Biochemist: A loop histidine stands out at this site on our target, an HNH domain-containing protein from Bacteroidia. The binder is a 73-residue minibinder.

Target: MKANYLCPICRTYLNVGDQIVISAKNEKGVKGLLLFSIHLGDYEINKHPNFDIEKNENLSMYCPCCHKSLRYPKAHKNIFKILMQDDEDQEYEILFSGIYGERCTYQIHEKKVNTFGQDASKYINFNNLIDMS

Starting binder: GLYDEYRRKLNSDFMAALNEFEKVLEKSKTEEEFLRKAEEIIDRKIKKNPDFARYRSDIYEAVEIFADMAFNQ

Modelled complex:
Amino acid sequence: MKANYLCPICRTYLNVGDQIVISAKNEKGVKGLLLFSIHLGDYEINKHPNFDIEKNENLSMYCPCCHKSLRYPKAHKNIFKILMQDDEDQEYEILFSGIYGERCTYQIHEKKVNTFGQDASKYINFNNLIDMS
Amino acid sequence: GLYDEYRRKLNSDFMAALNEFEKVLEKSKTEEEFLRKAEEIIDRKIKKNPDFARYRSDIYEAVEIFADMAFNQ
């Protein structure tokens, strides 16, 4: 399966090889790039060694192209959203935690939710606050 | 509009450059070779479209991330 990831605002493809590029800001206000795996459930992150982020830091995340925030507070204040297209052009919402080190991803399509990561139960109760299904 | 289309093309060029660096990394035997080739690509893209320079800081950061991933253990 070939998966492409997009900014939900400007719809630029965010793929670089097998990684997704996101601009982030740490709690000190320092900006840097984070490269995430395209494989949902894989939480390896690559970043510049001088971009310091502590575990459990609450990151802000932005499209690297249009610079707009990816925060999706309708789900939860700590949740961010990007889009994914599969090889049949089906479009999914990908919600993920901005807490550095949290292993929490939700894949949403036509009111069906798939969860990934050991921390996924943390935000599951927000269904009453958004139309996820 | 023409502004939105221009912005999309500029964003696409930025992402295309990042993918080009990733391909060059795969073909480079040393960090020095990779960094030299990456600089040539950056200079070429800015010469072709000076507005591309707005991404220079992010591009340089990404190039250093790729170099660290491939050549630092």
């Amino acid at each position: 399966m070939k998966a492409n990831y997009l900014c939900p605002i400007c719809r630029t493809y965010l793929n670089v090889g097998d990684q997704i590029v996101i601009s982030a800001k740490n709690e000190k206000g320092v900006k840097g790039l984070l490269l995430f795996s395209i494989h949902l459930g894989d939480y390896e992150i690559n970043k510049h060694p001088n971009f310091d982020i502590e575990k459990n830091e609450n990151l802000s995340m932005y499209c690297p192209c249009c610079h707009k925030s990816l925060r999706y507070p309708k789900a939860h204040k700590n949740i961010f959203k990007i889009l994914m297209q599969d090889d049949e052009d089906q479009e999914y919402e990908i919600l993920f935690s901005g807490i550095y080190g949290e292993r929490c991803t939700y894949q949403i399509h036509e009111k069906k939710v798939n969860t990934f990561g050991q921390d996924a139960s943390k935000y599951i109760n927000f269904n009453n606050l958004i139309d996820m299904s | 509009g023409l502004y939105d289309e221009y912005r999309r093309k500029l964003n696409s060029d930025f992402m295309a450059a990042l993918n080009e660096f990733e391909k060059v990394l795969e073909k480079s035997k040393t960090e020095e070779e990779f960094l030299r080739k990456a600089e040539e690509i950056i200079d070429r893209k800015i010469k072709k479209n000076p507005d591309f320079a707005r991404y220079r800081s992010d591009i340089y950061e990404a190039v250093e991330i790729f170099a660290d991933m491939a050549f630092n253990q």

How do they meet?

Structural biologist: Every structure and binding effect here is predicted, not measured. That histidine, target H48, meets binder helix 3, as do target strand residues L33 and L35. Binder helix 1 covers target V16, V21, P64 and C65. Each step is compared with the parent sequence, the best design so far.

Biochemist: Binder L18 rests against target V16 and V21, while binder Y55 grazes target P64 and C65. Tell me whether L18V with Y55V improves affinity.

Structural biologist: No, predicted affinity drops sharply, and no reliable binding arrangement emerges. Valine may be too short at either position.

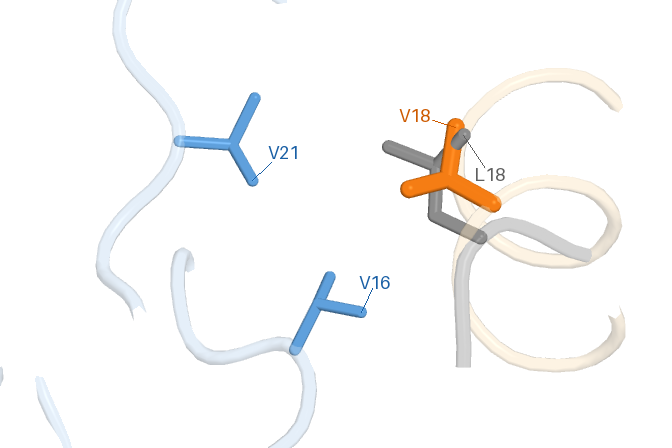
L18V beside target V16 and V21, with the old side chain gray, the new one orange and target residues blue. The close-ups each come from a single predicted structure, whose polar contacts are dashed; the text follows the consensus of the predictions, so the two can differ.

Biochemist: In helix 3, D58 skims target L33 and P64, I65 contacts target L35, K47 and H48, and M69 meets target N46. D58L, I65N and M69L would impair recognition. True?

Structural biologist: True, modelled recognition is severely impaired, and the binder's placement becomes uncertain. Polar asparagine probably suits isoleucine's packing site poorly, though all three substitutions could contribute.

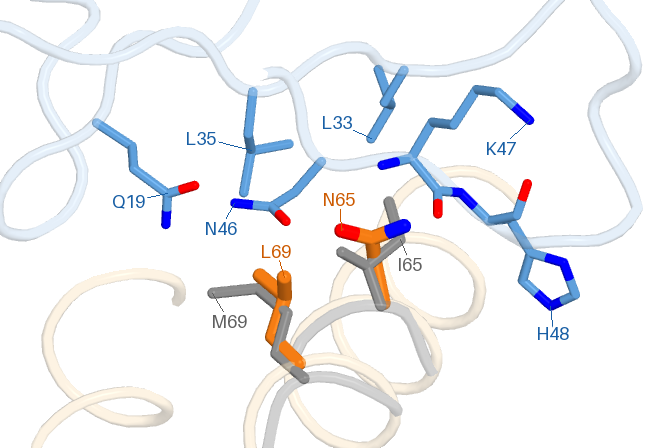
I65N and M69L overlaid on the parent's pose, near target L35, N46, K47 and H48.

Biochemist: Binder N19 hydrogen-bonds to the backbone of target N15 and G17, E64 bonds to target H48, and M69 touches target N46. Would switching to N19H, E64Q and M69F improve our hit?

Structural biologist: No, a large predicted setback, with no trustworthy pose. Disturbed hydrogen bonds or crowding by the new rings might explain it.

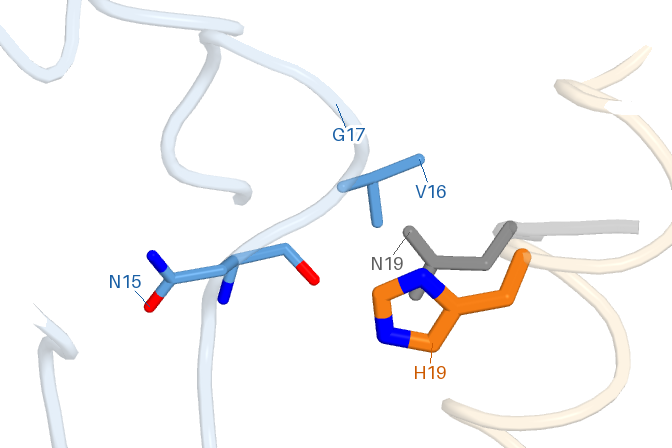
N19H beside target N15, V16 and G17.

Biochemist: In helix 3, Y55 grazes target P64 and C65, and D68 hardly reaches target P49. Does the Y55F, D68Y variant show enhanced affinity?

Structural biologist: Yes, predicted affinity is enhanced, and this becomes the parent sequence. Binder F55 keeps the same light contacts, while Y68 settles against target P49. Aromatic rings pack well on proline, a plausible explanation, although neither substitution is tested alone.

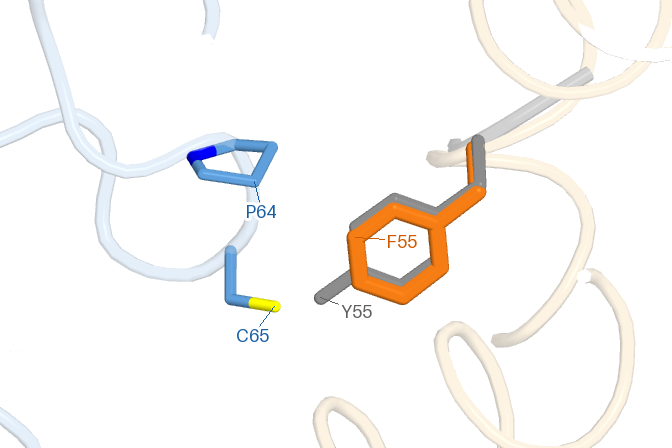
Y55F beside target P64 and C65.

Biochemist: Binder D58 now leans on target L33, which binder A62 just brushes. Tell me whether D58Y with A62D improves affinity.

Structural biologist: No, computed affinity drops steeply, leaving no dependable pose. Tyrosine may be too bulky, or the new aspartate may bury charge beside the target's leucine.

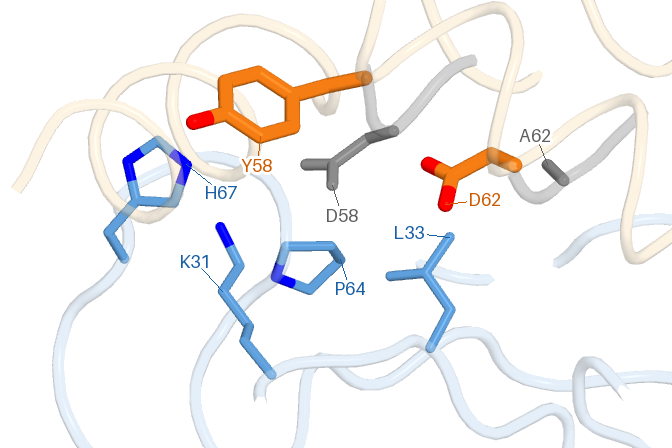
D58Y and A62D overlaid on the parent's pose, near target K31, L33, P64 and H67.

Biochemist: Binder N11 contacts target C65, F14 covers target P64 and C65, and I65 meets target L35, K47 and H48. N11W, F14L and I65F would impair recognition. True?

Structural biologist: True, predicted recognition suffers badly, and the docking is uncertain. Enlarging two interface side chains while shrinking another probably spoils the fit.

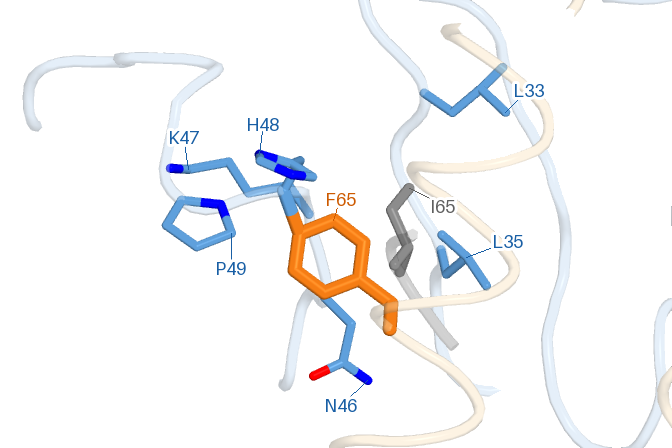
I65F among target L33, L35 and N46 through P49.

Biochemist: Binder L18 sits against target V16, and I65 against target L35, K47 and H48. Would adopting L18I and I65V improve our hit?

Structural biologist: No, a major predicted setback, without a reliable pose. Both positions stay hydrophobic, which suggests that branching or reach matters at one or both.

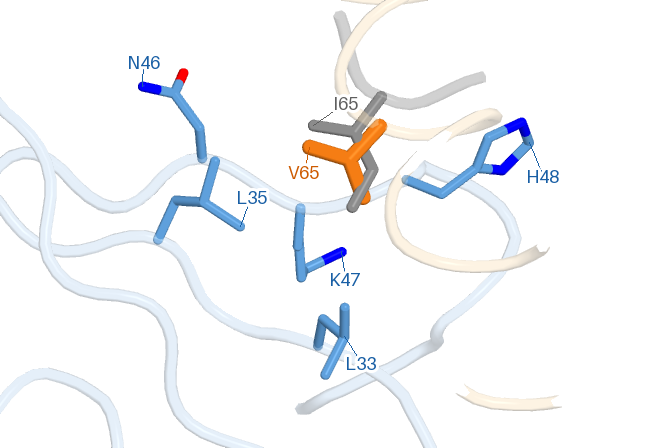
I65V near target L33, L35, K47 and H48.

Biochemist: Binder N19 bonds to the backbone of target N15 and G17, and M69 touches target N46. Does the N19Q, M69K variant show enhanced affinity?

Structural biologist: No, modelled affinity is greatly diminished. Binder Q19 keeps the bond to target N15 but loses that to G17. Binder K69 still meets target N46, while binder F66 loses target V16. The longer amide may fit that loop poorly, though lysine's charge could also hurt.

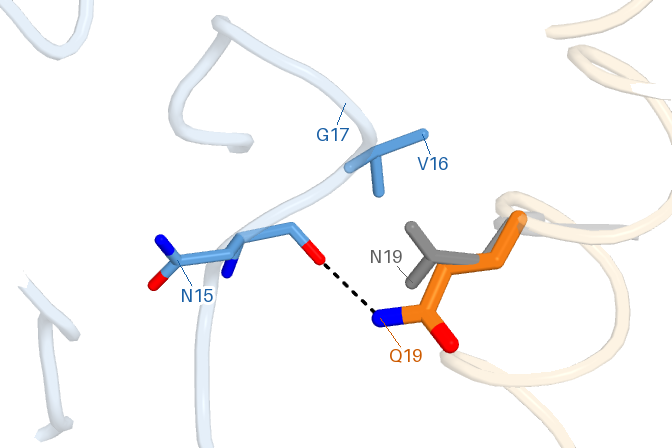
N19Q beside target N15, V16 and G17.

Biochemist: In helix 3, D58 contacts target L33, I65 meets target L35, K47 and H48, and F66 spans target V16 and L35. Tell me whether D58N, I65V and F66I improve affinity.

Structural biologist: No, expected affinity falls a long way, and the binder cannot be placed with confidence. Shrinking adjacent hydrophobic residues may leave target L35 poorly covered.

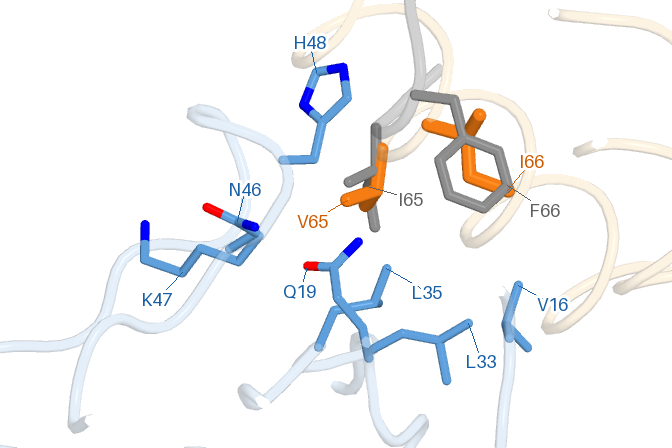
I65V and F66I near target V16, L33, L35 and H48.

Biochemist: Binder S12 skims target T12, and F66 lies on target V16 and L35. S12T with F66I would impair recognition. True?

Structural biologist: True, predicted recognition is heavily impaired. Neither new residue holds a steady target contact, and binder E61 stops packing against target H48. Isoleucine probably lacks the ring's reach, though S12T may share the blame.

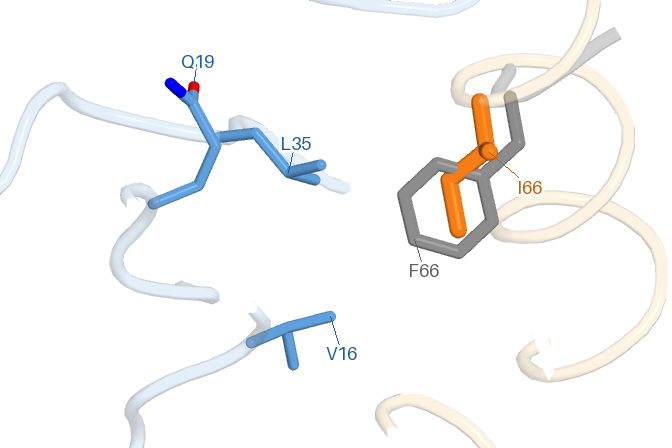
F66I near target V16, Q19 and L35.

Biochemist: In helix 1, R8 brushes target C10, and F14 covers target P64 and C65. Would switching to R8I and F14M improve our hit?

Structural biologist: No, a predicted setback. Binder I8 has no steady contact, and M14 keeps target C65 but loses P64, perhaps for want of a ring. Elsewhere, binder N11 bonds to target T12 and F55 meets target C65, but binder M15 and E61 lose their packing against target V21 and H48, respectively.

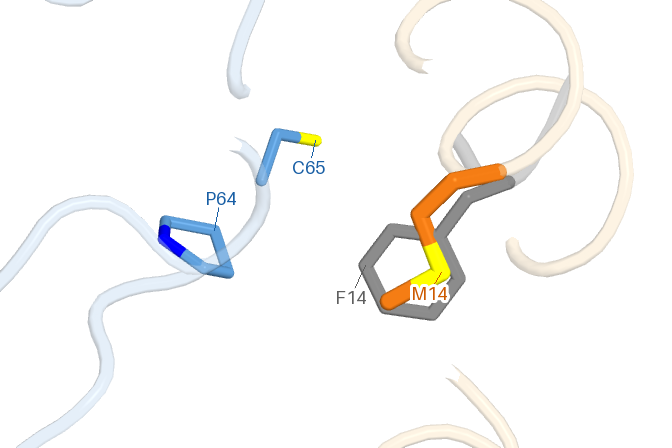
F14M beside target P64 and C65.

Biochemist: Binder R54 grazes target C65 and H67. Binder E61 contacts target G32, L33 and H48, bonding to L33's backbone, and binder F66 spans target V16 and L35. Does the R54M, E61D, F66L variant show enhanced affinity?

Structural biologist: No, computed affinity is much diminished. Binder M54 loses contact, D61 holds only target L33, and L66 scarcely reaches target L35. Other contacts shift both ways, but the shorter side chains at 61 and 66 plausibly loosen the fit.

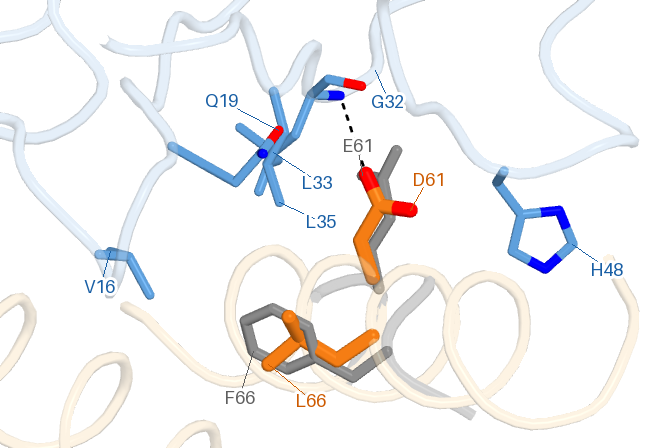
E61D and F66L near target V16, G32, L33, L35 and H48.

Biochemist: Binder R8 brushes target C10, while N19 bonds to the backbone on either side of target V16. Tell me whether R8N with N19Y improves affinity.

Structural biologist: No, predicted affinity drops sharply. Binder N8 has no steady contact, and Y19 merely grazes target V16. The lost backbone bonds probably outweigh new packing by binder E22 on target G17 and binder M69 on target Q19.

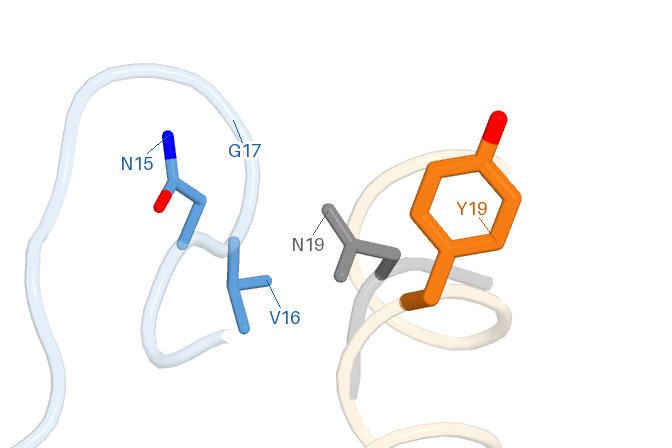
N19Y beside target N15, V16 and G17.

Biochemist: Binder E22, in helix 1, skims target V16 and G17, while binder K9 and V63 make no steady contact. K9E, E22L and V63A would impair recognition. True?

Structural biologist: Not true; predicted recognition improves, and all three enter the parent sequence. Binder L22 nestles against target V16, N11 bonds to target T12, and F55 closes on target C65. Leucine likely suits that valine better than glutamate does, though the other substitutions may help indirectly.

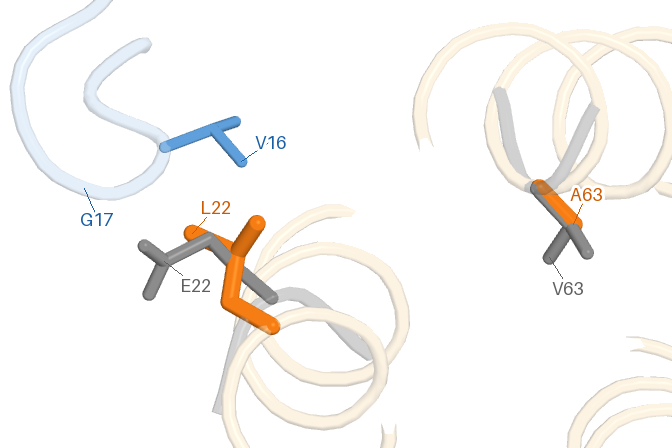
E22L and V63A, with target V16 and G17.

Biochemist: Binder S57 and I59, in helix 3, have no lasting target contact. Would adopting S57D and I59M improve our hit?

Structural biologist: Yes, a predicted improvement, and both are carried forward. Neither new residue engages the target, so the contacts don't explain the gain.

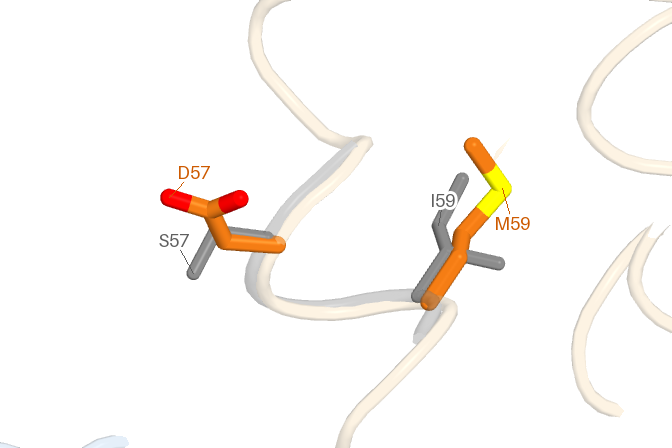
S57D and I59M, with no target residue close enough to draw.

Biochemist: Binder L25, in helix 1, and N49, in a loop, also lack steady target contacts. Does the L25Q, N49L variant show enhanced affinity?

Structural biologist: No, modelled affinity is comparable, so the parent sequence stays. Both remain off the interface, which probably explains the tolerance.

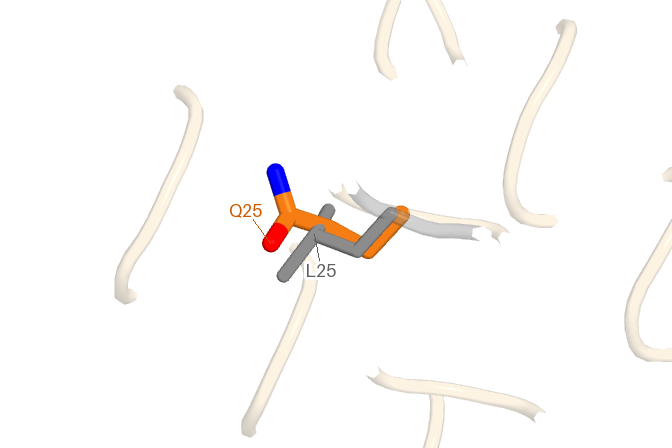
L25Q, with no target residue close enough to draw.

Biochemist: Neither F21 nor E26, in binder helix 1, holds onto the target. Tell me whether F21L with E26K improves affinity.

Structural biologist: No, predicted affinity is steady, and neither is kept. They add no contact, and binder N19 loses its packing against target V16, apparently at little cost.

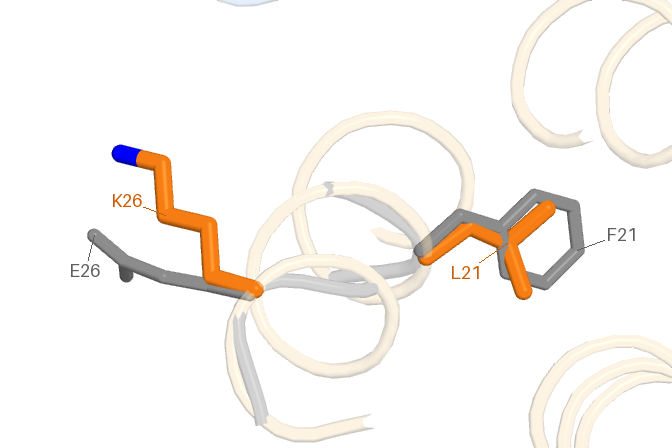
F21L and E26K, with no target residue close enough to draw.

Biochemist: Binder E26 and its neighbour K27 lie outside the interface. E26K with K27G would impair recognition. True?

Structural biologist: Not true; computed recognition stays steady, and the parent sequence stands. Neither replacement engages the target, so this stretch seems tolerant.

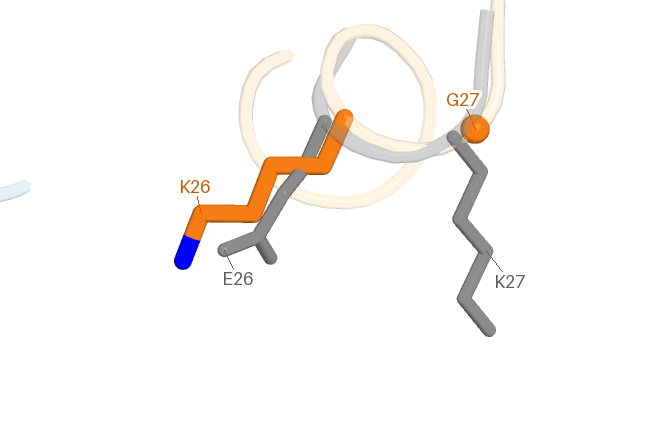
E26K and K27G, with no target residue close enough to draw.

Biochemist: Binder F21 has no steady target contact, nor does E39 in helix 2. Would switching to F21L and E39K improve our hit?

Structural biologist: No, it's predicted to be a lateral change, and it isn't retained. Both stay clear of the target, probably why even a charge reversal matters little.

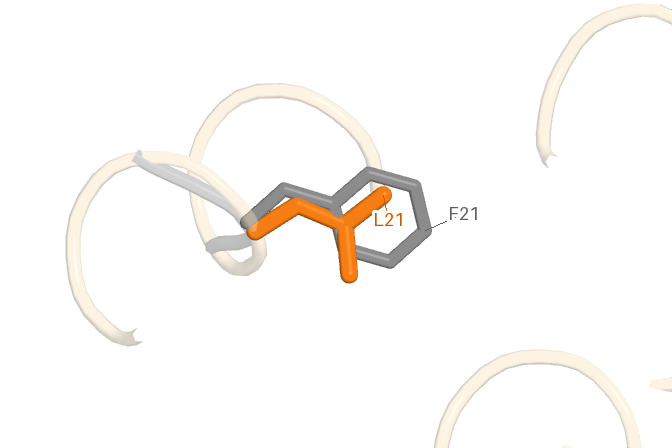
F21L, with no target residue close enough to draw.

Biochemist: Which design comes out best overall?

Structural biologist: The one carrying K9E, E22L, Y55F, S57D, I59M, V63A and D68Y. It is predicted to bind far better than the start, with a confidently modelled interface.

Final binder: GLYDEYRRELNSDFMAALNEFLKVLEKSKTEEEFLRKAEEIIDRKIKKNPDFARFRDDMYEAAEIFAYMAFNQ

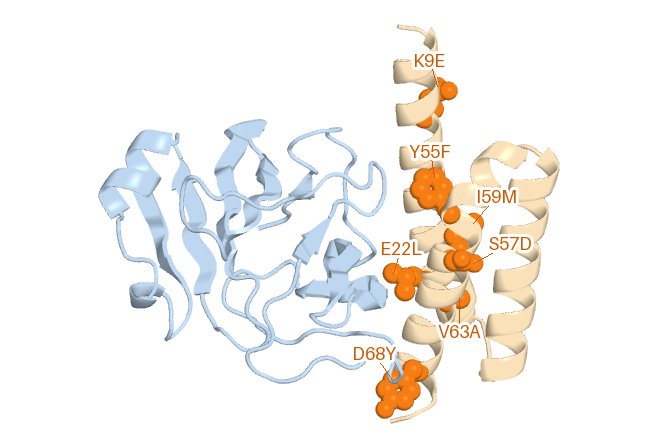
The whole final complex, with the target pale blue, the binder pale orange and side chains that differ from the start as orange spheres.

Biochemist: So what does this target want from a binder?

Structural biologist: The predictions favor closely fitted hydrophobic packing around well-placed hydrogen bonds. On helix 1, that means aromatic F14 against target P64 and C65, nonpolar M15 against target L14, V21 and C65, and leucines at 18 and 22 against target V16. Binder N19 supplies a short amide for the backbone of target N15 and G17.

On helix 3, they favor E61 reaching target L33's backbone and H48, with binder E64 also bonding to that histidine. Binder I65 and F66 cover target L35, and aromatic F55 and Y68 meet target C65 and P49, respectively. Binder R54 adds hydrogen bonds to target C65 and H67, while binder D58 and M69 rest on target L33 and N46.

They disfavor variants that reshape binder L18 or I65, enlarge N19, or remove the ring of F14 or F66, even through conservative substitutions. Because the substitutions come in groups, each single-position preference is an inference. The predicted gains come from keeping that central set intact and changing positions that touch the target lightly or not at all.